Client: The target is molybdopterin oxidoreductase from a Clostridiales bacterium, possibly just one domain of it: MKLICIKCPRGCEITVEGESITGNACPRGLEYAKEEMICPMRTVTYLAKSSYGIVPVKTDRDVPKADISKVVDEISKLQLGKVQIGDVVIKNILGLDANVVVTGEPYQE

My starting minibinder is: SSFAEYMSPEDFIEAGVPPEELLELVRSGEGAVEYLEELIELLKERGAEKAAKAAEKVKELVEKGEVKSKAAKHAVYRLALEVQKWRESR

The two are predicted to dock like this:
């Protein structure tokens, strides 16, 4: 796994292999990588169903990687009507302090 | 936001990428073929043959330089959709 450290202007590329962390130039980069290993957080993206085609959506905050499947399952149940980019289609999904928002126009399959 | 730009092929399968972000990767050209090759290999390993074929089509368009066409956008959306169908069928 490769990360770009966001804790300082250097932007060090950090390599994580199992529990091995290399490439950090400062303690902040190491701490950032450790937090990612303990509880990795991810933006979830998906194509939701709608009356106008499939609608790209994403979570507006990162969620625990362990919860991605549950988040996707909830999004997969949606049947949207007419939406606009920025619309919140699920508020506070699964209590994870993240909304699911529309990110693109409907695409006809 | 820089972290989201380094979505691995495995992350793509698990979390997905909005087709527009995948399209931006494809249109940048920087490492797009390598990314798609890794994604195709992973999809085949997991038995996602339709998704793998969709990814091969996207790679074909990248190799031809046809990344700004309507066909490229459709191919990227098809890939994202086939990955989702595979995940939902498991």
């Amino acid at each position: 796994m490769k990360l770009i450290c966001i804790k300082c202007p250097r932007g060090c590329e950090i390599t994580v292999e199992g529990e091995s962390i290399t490439g950090n130039a400062c303690p902040r980069g190491l701490e950032y990588a450790k937090e990612e290993m303990i509880c990795p957080m991810r933006t979830v993206t998906y194509l939701a169903k709608s009356s106008y085609g499939i609608v790209p959506v994403k979570t507006d905050r990162d969620v625990p990687k362990a919860d991605i499947s549950k988040v996707v399952d909830e999004i997969s149940k949606l049947q949207l009507g007419k939406v606009q980019i920025g619309d919140v289609v699920i508020k506070n999904i699964l209590g994870l302090d993240a909304n699911v928002v529309v990110t693109g126009e409907p695409y006809q399959e | 936001s820089s972290f989201a730009e380094y979505m691995s092929p495995e992350d793509f399968i698990e979390a997905g990428v909005p087709p527009e972000e995948l399209l931006e990767l494809v249109r940048s050209g920087e490492g797009a073929v390598e990314y798609l090759e890794e994604l195709i290999e992973l999809l085949k390993e997991r038995g996602a043959e339709k998704a793998a074929k969709a990814a091969e089509k996207v790679k074909e368009l990248v190799e031809k330089g046809e990344v700004k066409s309507k066909a490229a956008k459709h191919a990227v959306y098809r890939l994202a959709l086939e990955v989702q169908k595979w995940r939902e069928s498991r």

Consultant: The structures and binding effects here are all computed, and only experiments could confirm them.

Client: Is the design with P19K and L81R worse at binding than the starting baseline?

Consultant: Yes, it is predicted to be worse. In the baseline, binder P19 rests on target L47, and binder L81 lies against target L47, I54 and E109. The mutant has no reliable modelled placement. Putting charges against a greasy patch is probably costly, though either mutation could be responsible.

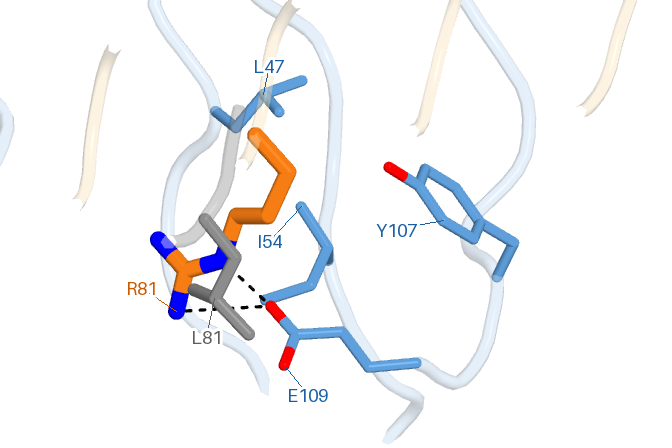
L81R is shown near target L47, I54, Y107 and E109, with the old side chain gray, the new one orange and target residues blue. The close-ups each come from a single predicted structure, whose polar contacts are dashed; the description keeps to bonds found in a majority of the models.

Client: After Q84E, does the binder hold the target more or less avidly?

Consultant: Less avidly, the predictions suggest. Q84, in binder helix 5, nestles against target Y46 and L47 and hydrogen-bonds to the L47 backbone. With glutamate, the complex becomes uncertain. Glutamate has a similar shape but adds charge and lacks the amide's hydrogen-bond donor, which may matter here.

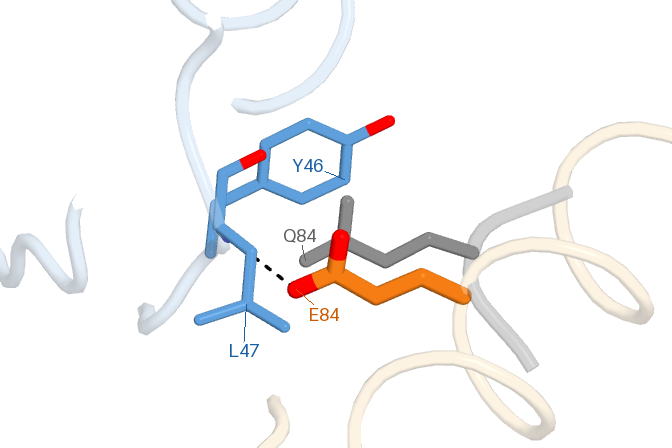
Q84E is shown with target Y46 and L47.

Client: Which direction does binding move with A15S?

Consultant: Nowhere; predicted binding stays about flat, so the baseline stands. A15, in binder helix 1, only grazes target V44, T45 and I68. Serine makes a backbone-to-backbone hydrogen bond with T45, which needs no hydroxyl, and binder E88 settles against target Y46, without evident benefit.

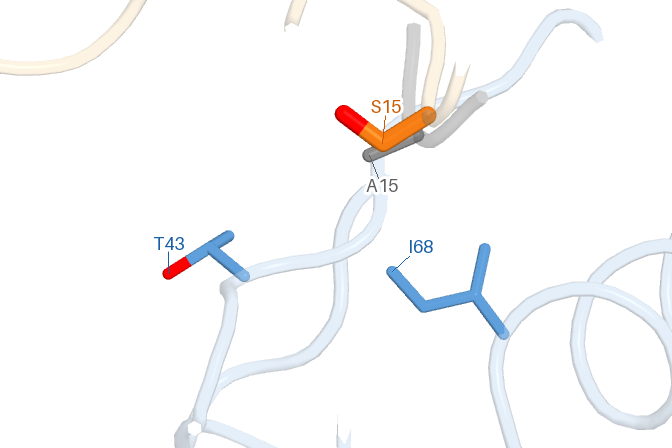
A15S is shown with target T43 and I68.

Client: I only have budget for improvements. Does Y77N with L81V qualify?

Consultant: It doesn't; predicted binding goes down. Binder Y77 normally leans on target Y107, while L81 covers target L47 and I54. Both replacements are smaller, and no dependable arrangement emerges. Helix 5 may lose too much nonpolar contact, but the two effects can't be separated.

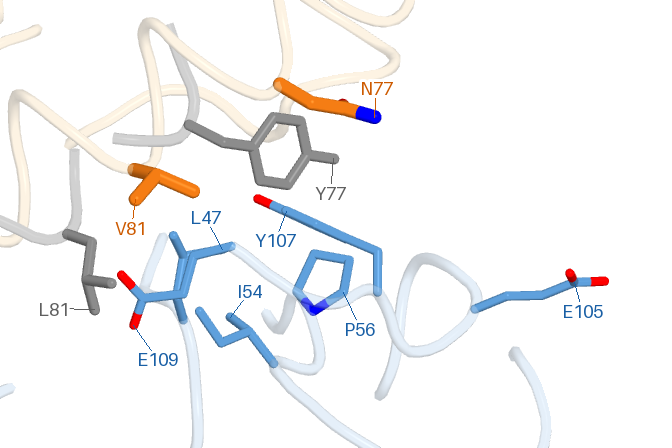
Y77N and L81V are shown with target residues including L47, I54 and Y107.

Client: Does A15R bind worse than the baseline?

Consultant: No, it is predicted to be about equivalent, and isn't kept. Where alanine hardly touched, arginine lies against target R42, bringing like charges together. The binder shifts, losing its D11 salt bridge to R42 and its R87 contact with target V72, while its P19 reaches target P56. Gains and losses may cancel.

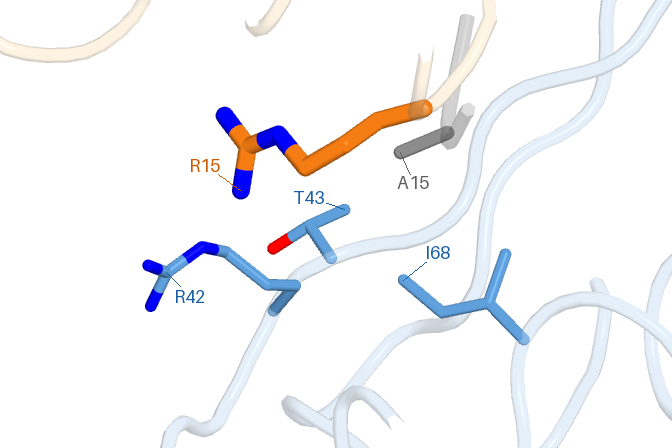
A15R is shown with target R42, T43 and I68.

Client: Is binding more or less avid after L81Y?

Consultant: Less avid, by prediction. The leucine's contacts with target L47, I54 and E109 give way to a complex that can't be modelled with confidence. Tyrosine's larger, rigid ring and polar tip may fit this spot poorly.

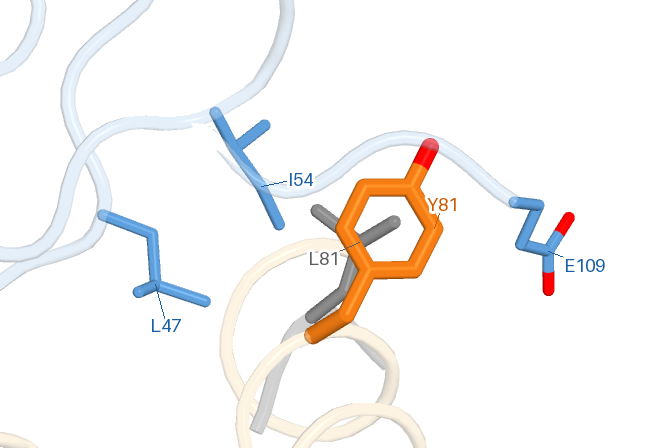
L81Y is shown with target L47, I54 and E109.

Client: Which way does P18L move binding?

Consultant: Upward, in the predictions, and this becomes the baseline. P18, in the binder loop before helix 2, touches target T45. Leucine keeps that contact and also reaches target K58 and T103. Its longer side chain probably buries more surface, since lysine's stem and threonine's methyl group both offer nonpolar contact.

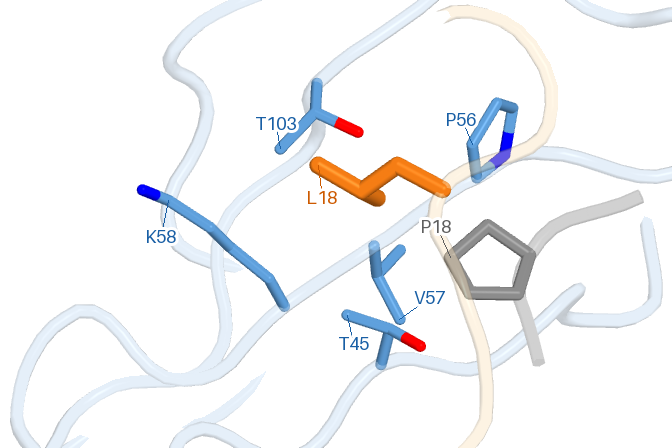
P18L is shown with target T45, P56, V57, K58 and T103.

Client: Does E5A with K44R earn a place in my budget?

Consultant: It does; predicted binding goes up, and both mutations join P18L in the baseline. Binder position 5 is in a loop and binder position 44 is in helix 3. Neither touches the target consistently, before or after, so the contacts don't explain the gain.

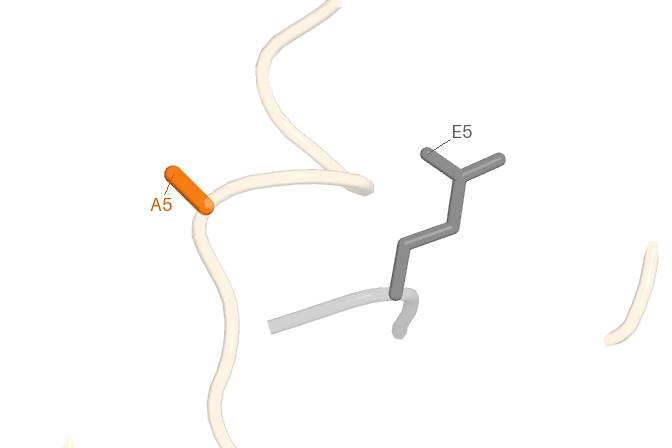
E5A is shown with the old binder laid onto the new pose and no target residue close enough to draw.

Client: Is D11L with R87M worse than that baseline?

Consultant: Yes, it is predicted to be far worse. Binder D11 forms a salt bridge with target R42, whereas leucine only brushes R42 and target I6. Binder R87's light contacts with target T45, Y46 and V72 fade with methionine. Although binder E14 now pairs with R42, losing the aspartate is a plausible cause; R87M may contribute too.

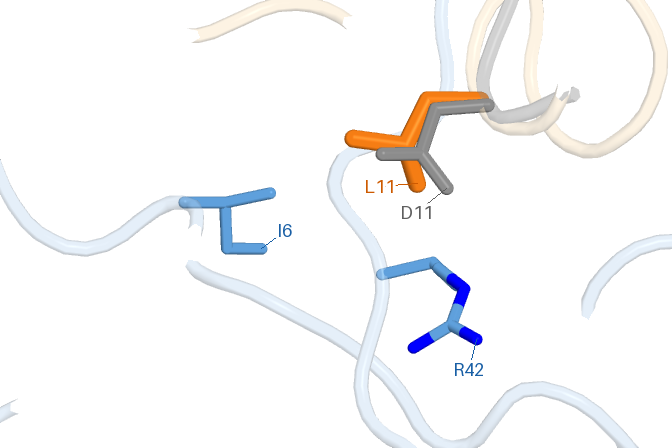
D11L is shown with target I6 and R42, the old binder laid onto the new pose.

Client: With E10D and Y77R, is the grip tighter or looser?

Consultant: Looser, the modelling suggests. Binder position 10, previously without a steady partner, forms a salt bridge to target K65, as does binder D11, while binder E14 loses its own. Binder K85 also pairs with target E109. Arginine 77 still touches target Y107, but binder K73 and H74 let go of it. The new charge pairs apparently don't offset the losses.

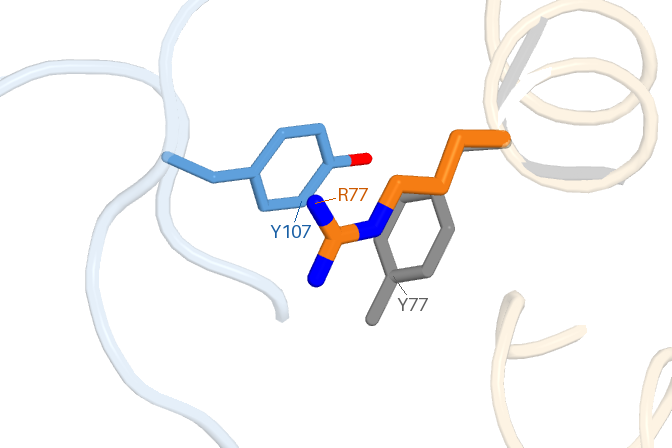
Y77R is shown with target Y107, the old binder laid onto the new pose.

Client: Where does binding go with Q84Y?

Consultant: Sharply downward, by prediction, and the binder's placement becomes unreliable. Glutamine fits against target Y46 and L47 while hydrogen-bonding to the L47 backbone. A bulky ring probably can't reproduce that geometry, which, together with Q84E, suggests that both size and the amide matter.

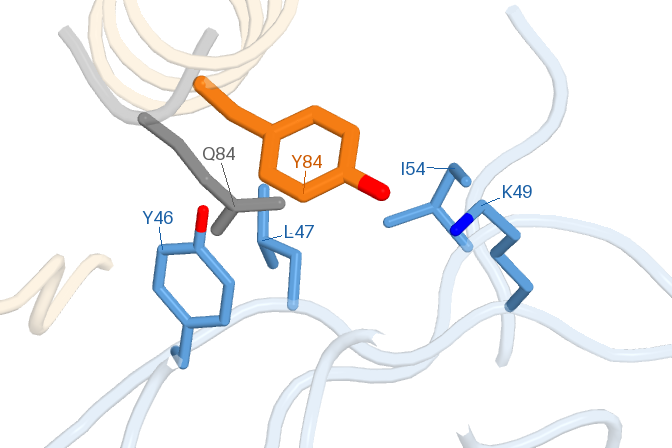
Q84Y is shown with target Y46, L47, K49 and I54.

Client: Is A80G worth funding as an improvement?

Consultant: It isn't; predicted binding falls. In binder helix 5, alanine and glycine alike only skim target L47, and the mutant loses the distant salt bridge from binder E14 to target K65. Local contacts explain little, but glycine removes a methyl group and tends to loosen helices.

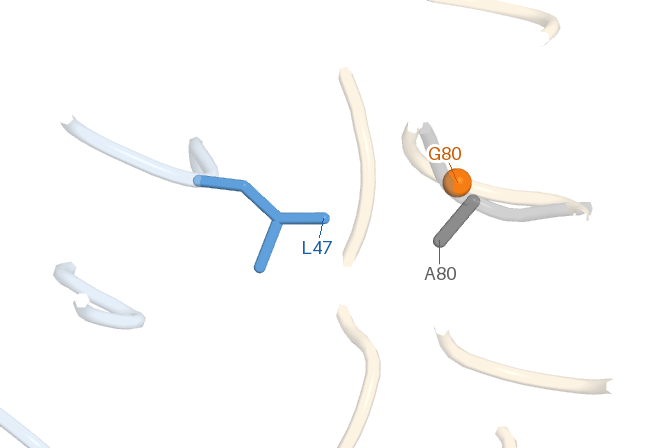
A80G is shown with target L47.

Client: Does V17T with L81I fall below the baseline?

Consultant: Yes, far below in predicted binding. Binder position 17 keeps its backbone hydrogen bond to target T45. Isoleucine 81 keeps target I54 but trades L47 for Y107 and E109. Binder A15 loses its backbone bonds to T45 and meets target I68, and the E14 bridge to target K65 disappears. Both regions change, so neither mutation alone can be blamed.

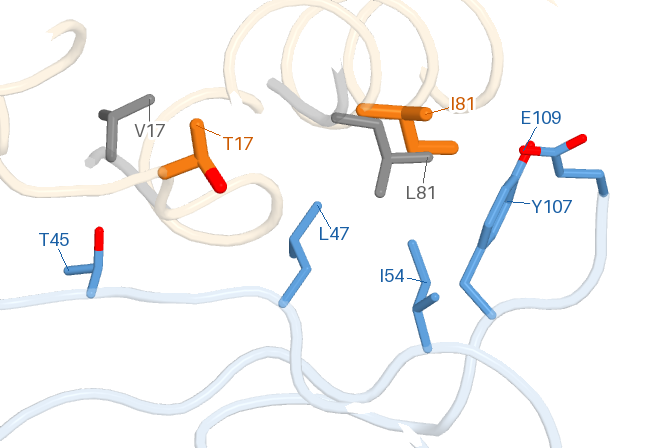
V17T and L81I are shown with target T45, L47, I54, Y107 and E109.

Client: Does A15L make the binder more or less avid?

Consultant: Less avid, as modelled. In this baseline, binder A15 hydrogen-bonds through its backbone to target T45. Leucine leans on target I68 instead, and the binder moves, weakening the hold of its G16 on T45, D11 on R42 and E14 on K65. Arginine was tolerated on the earlier baseline, so bulk alone seems insufficient; leucine's branched shape may pull the backbone away.

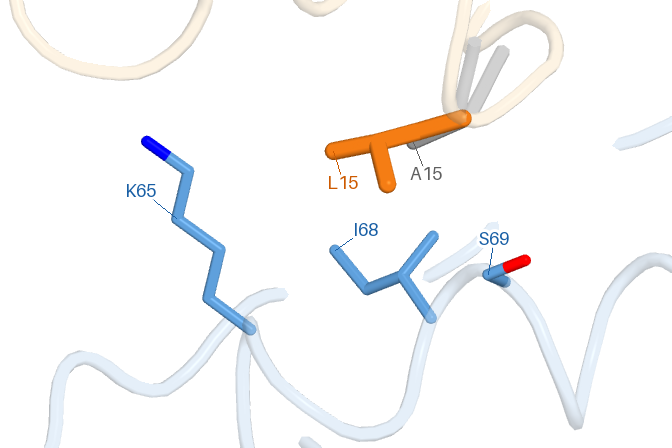
A15L is shown with target K65, I68 and S69, the old binder laid onto the new pose.

Client: What direction does binding take with Q84E and E88R together?

Consultant: Steeply downward, the predictions say. Binder Q84 normally hydrogen-bonds to the backbone of target L47, and binder E88 touches and hydrogen-bonds to target Y46. The mutant has no trustworthy placement. Q84E was already unfavorable alone, and reversing the charge at 88 doesn't rescue it.

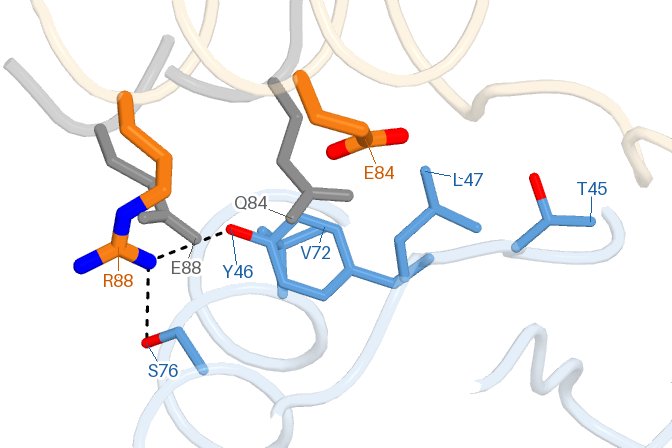
Q84E and E88R are shown with target T45, Y46, L47, V72 and S76.

Client: On my improvements-only budget, does A80L qualify?

Consultant: It qualifies; predicted binding rises greatly, making this the baseline. Alanine hardly reaches target L47, while leucine sits firmly against it. Binder Y77 also gains target L47 and I54, and binder P19 gains target P56. Leucine probably fills a gap and tightens the nonpolar cluster, consistent with glycine's opposite effect.

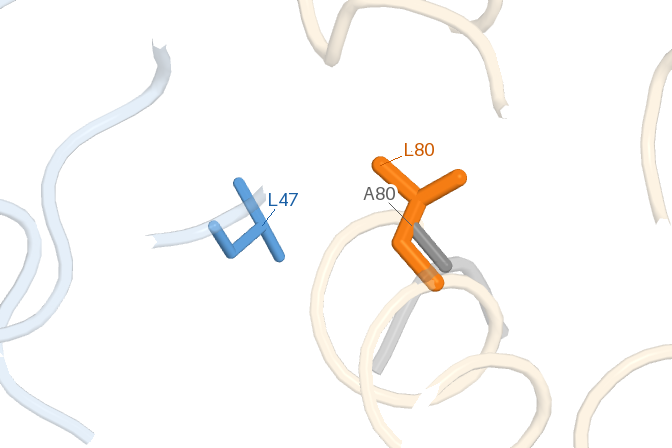
A80L is shown with target L47.

Client: Is L81I with Q84S worse than this baseline?

Consultant: Yes, it is predicted to be worse. Isoleucine 81 keeps target I54 but swaps L47 for E109. Serine 84 touches target Y46 and makes a backbone hydrogen bond there, but loses L47. Binder P19 and Y77 leave L47 too. New contacts from binder R87 to target T45 and Y46, and binder E88 to target S76, apparently don't compensate for uncovering L47.

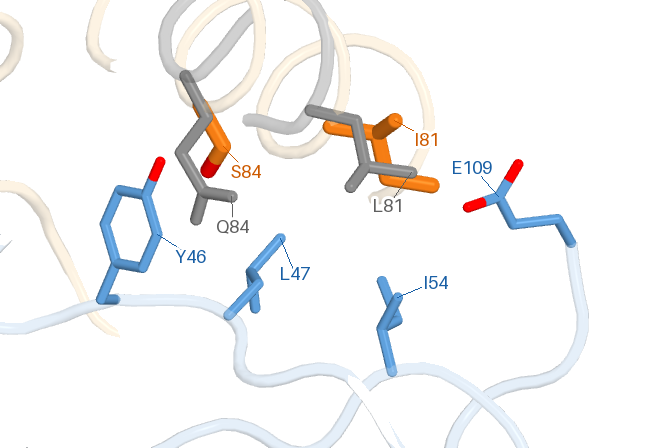
L81I and Q84S are shown with target Y46, L47, I54 and E109.

Client: So which design is best overall?

Consultant: The one carrying E5A, P18L, K44R and A80L, which is predicted to bind far better than the start and has a confidently modelled interface: SSFAAYMSPEDFIEAGVLPEELLELVRSGEGAVEYLEELIELLRERGAEKAAKAAEKVKELVEKGEVKSKAAKHAVYRLLLEVQKWRESR

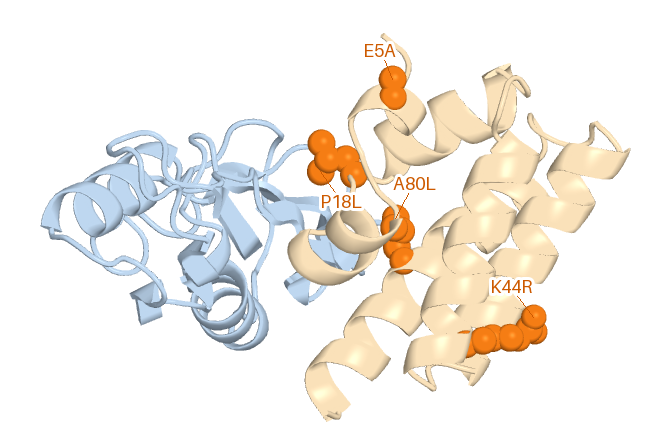
The whole final complex is shown with the target pale blue, the binder pale orange and side chains that differ from the start as orange spheres.

Client: What does this target want from a binder?

Consultant: The predictions favor close nonpolar cover of target L47 and its neighbors I54 and P56, supplied by binder P19, Y77, L80 and L81. Leucine suits positions 80 and 81, and also 18, where it spans target T45, K58 and T103.

Around that cluster, they favor glutamine at binder 84 for the L47 backbone, and a binder backbone at 15 to 17 that can hydrogen-bond to target T45. The best design also keeps acidic D11, E14 and E88 facing target R42, K65 and Y46, respectively, with K73 and Y77 on target Y107 and R78 paired with target E109, though none of these is tested alone.

They argue against leucine at binder 15, glycine at 80, tyrosine at 81, and glutamate or tyrosine at 84. Every design replacing L81 or Q84 fares worse, some with a second mutation, and extra contacts at the rim don't appear to repay uncovering target L47.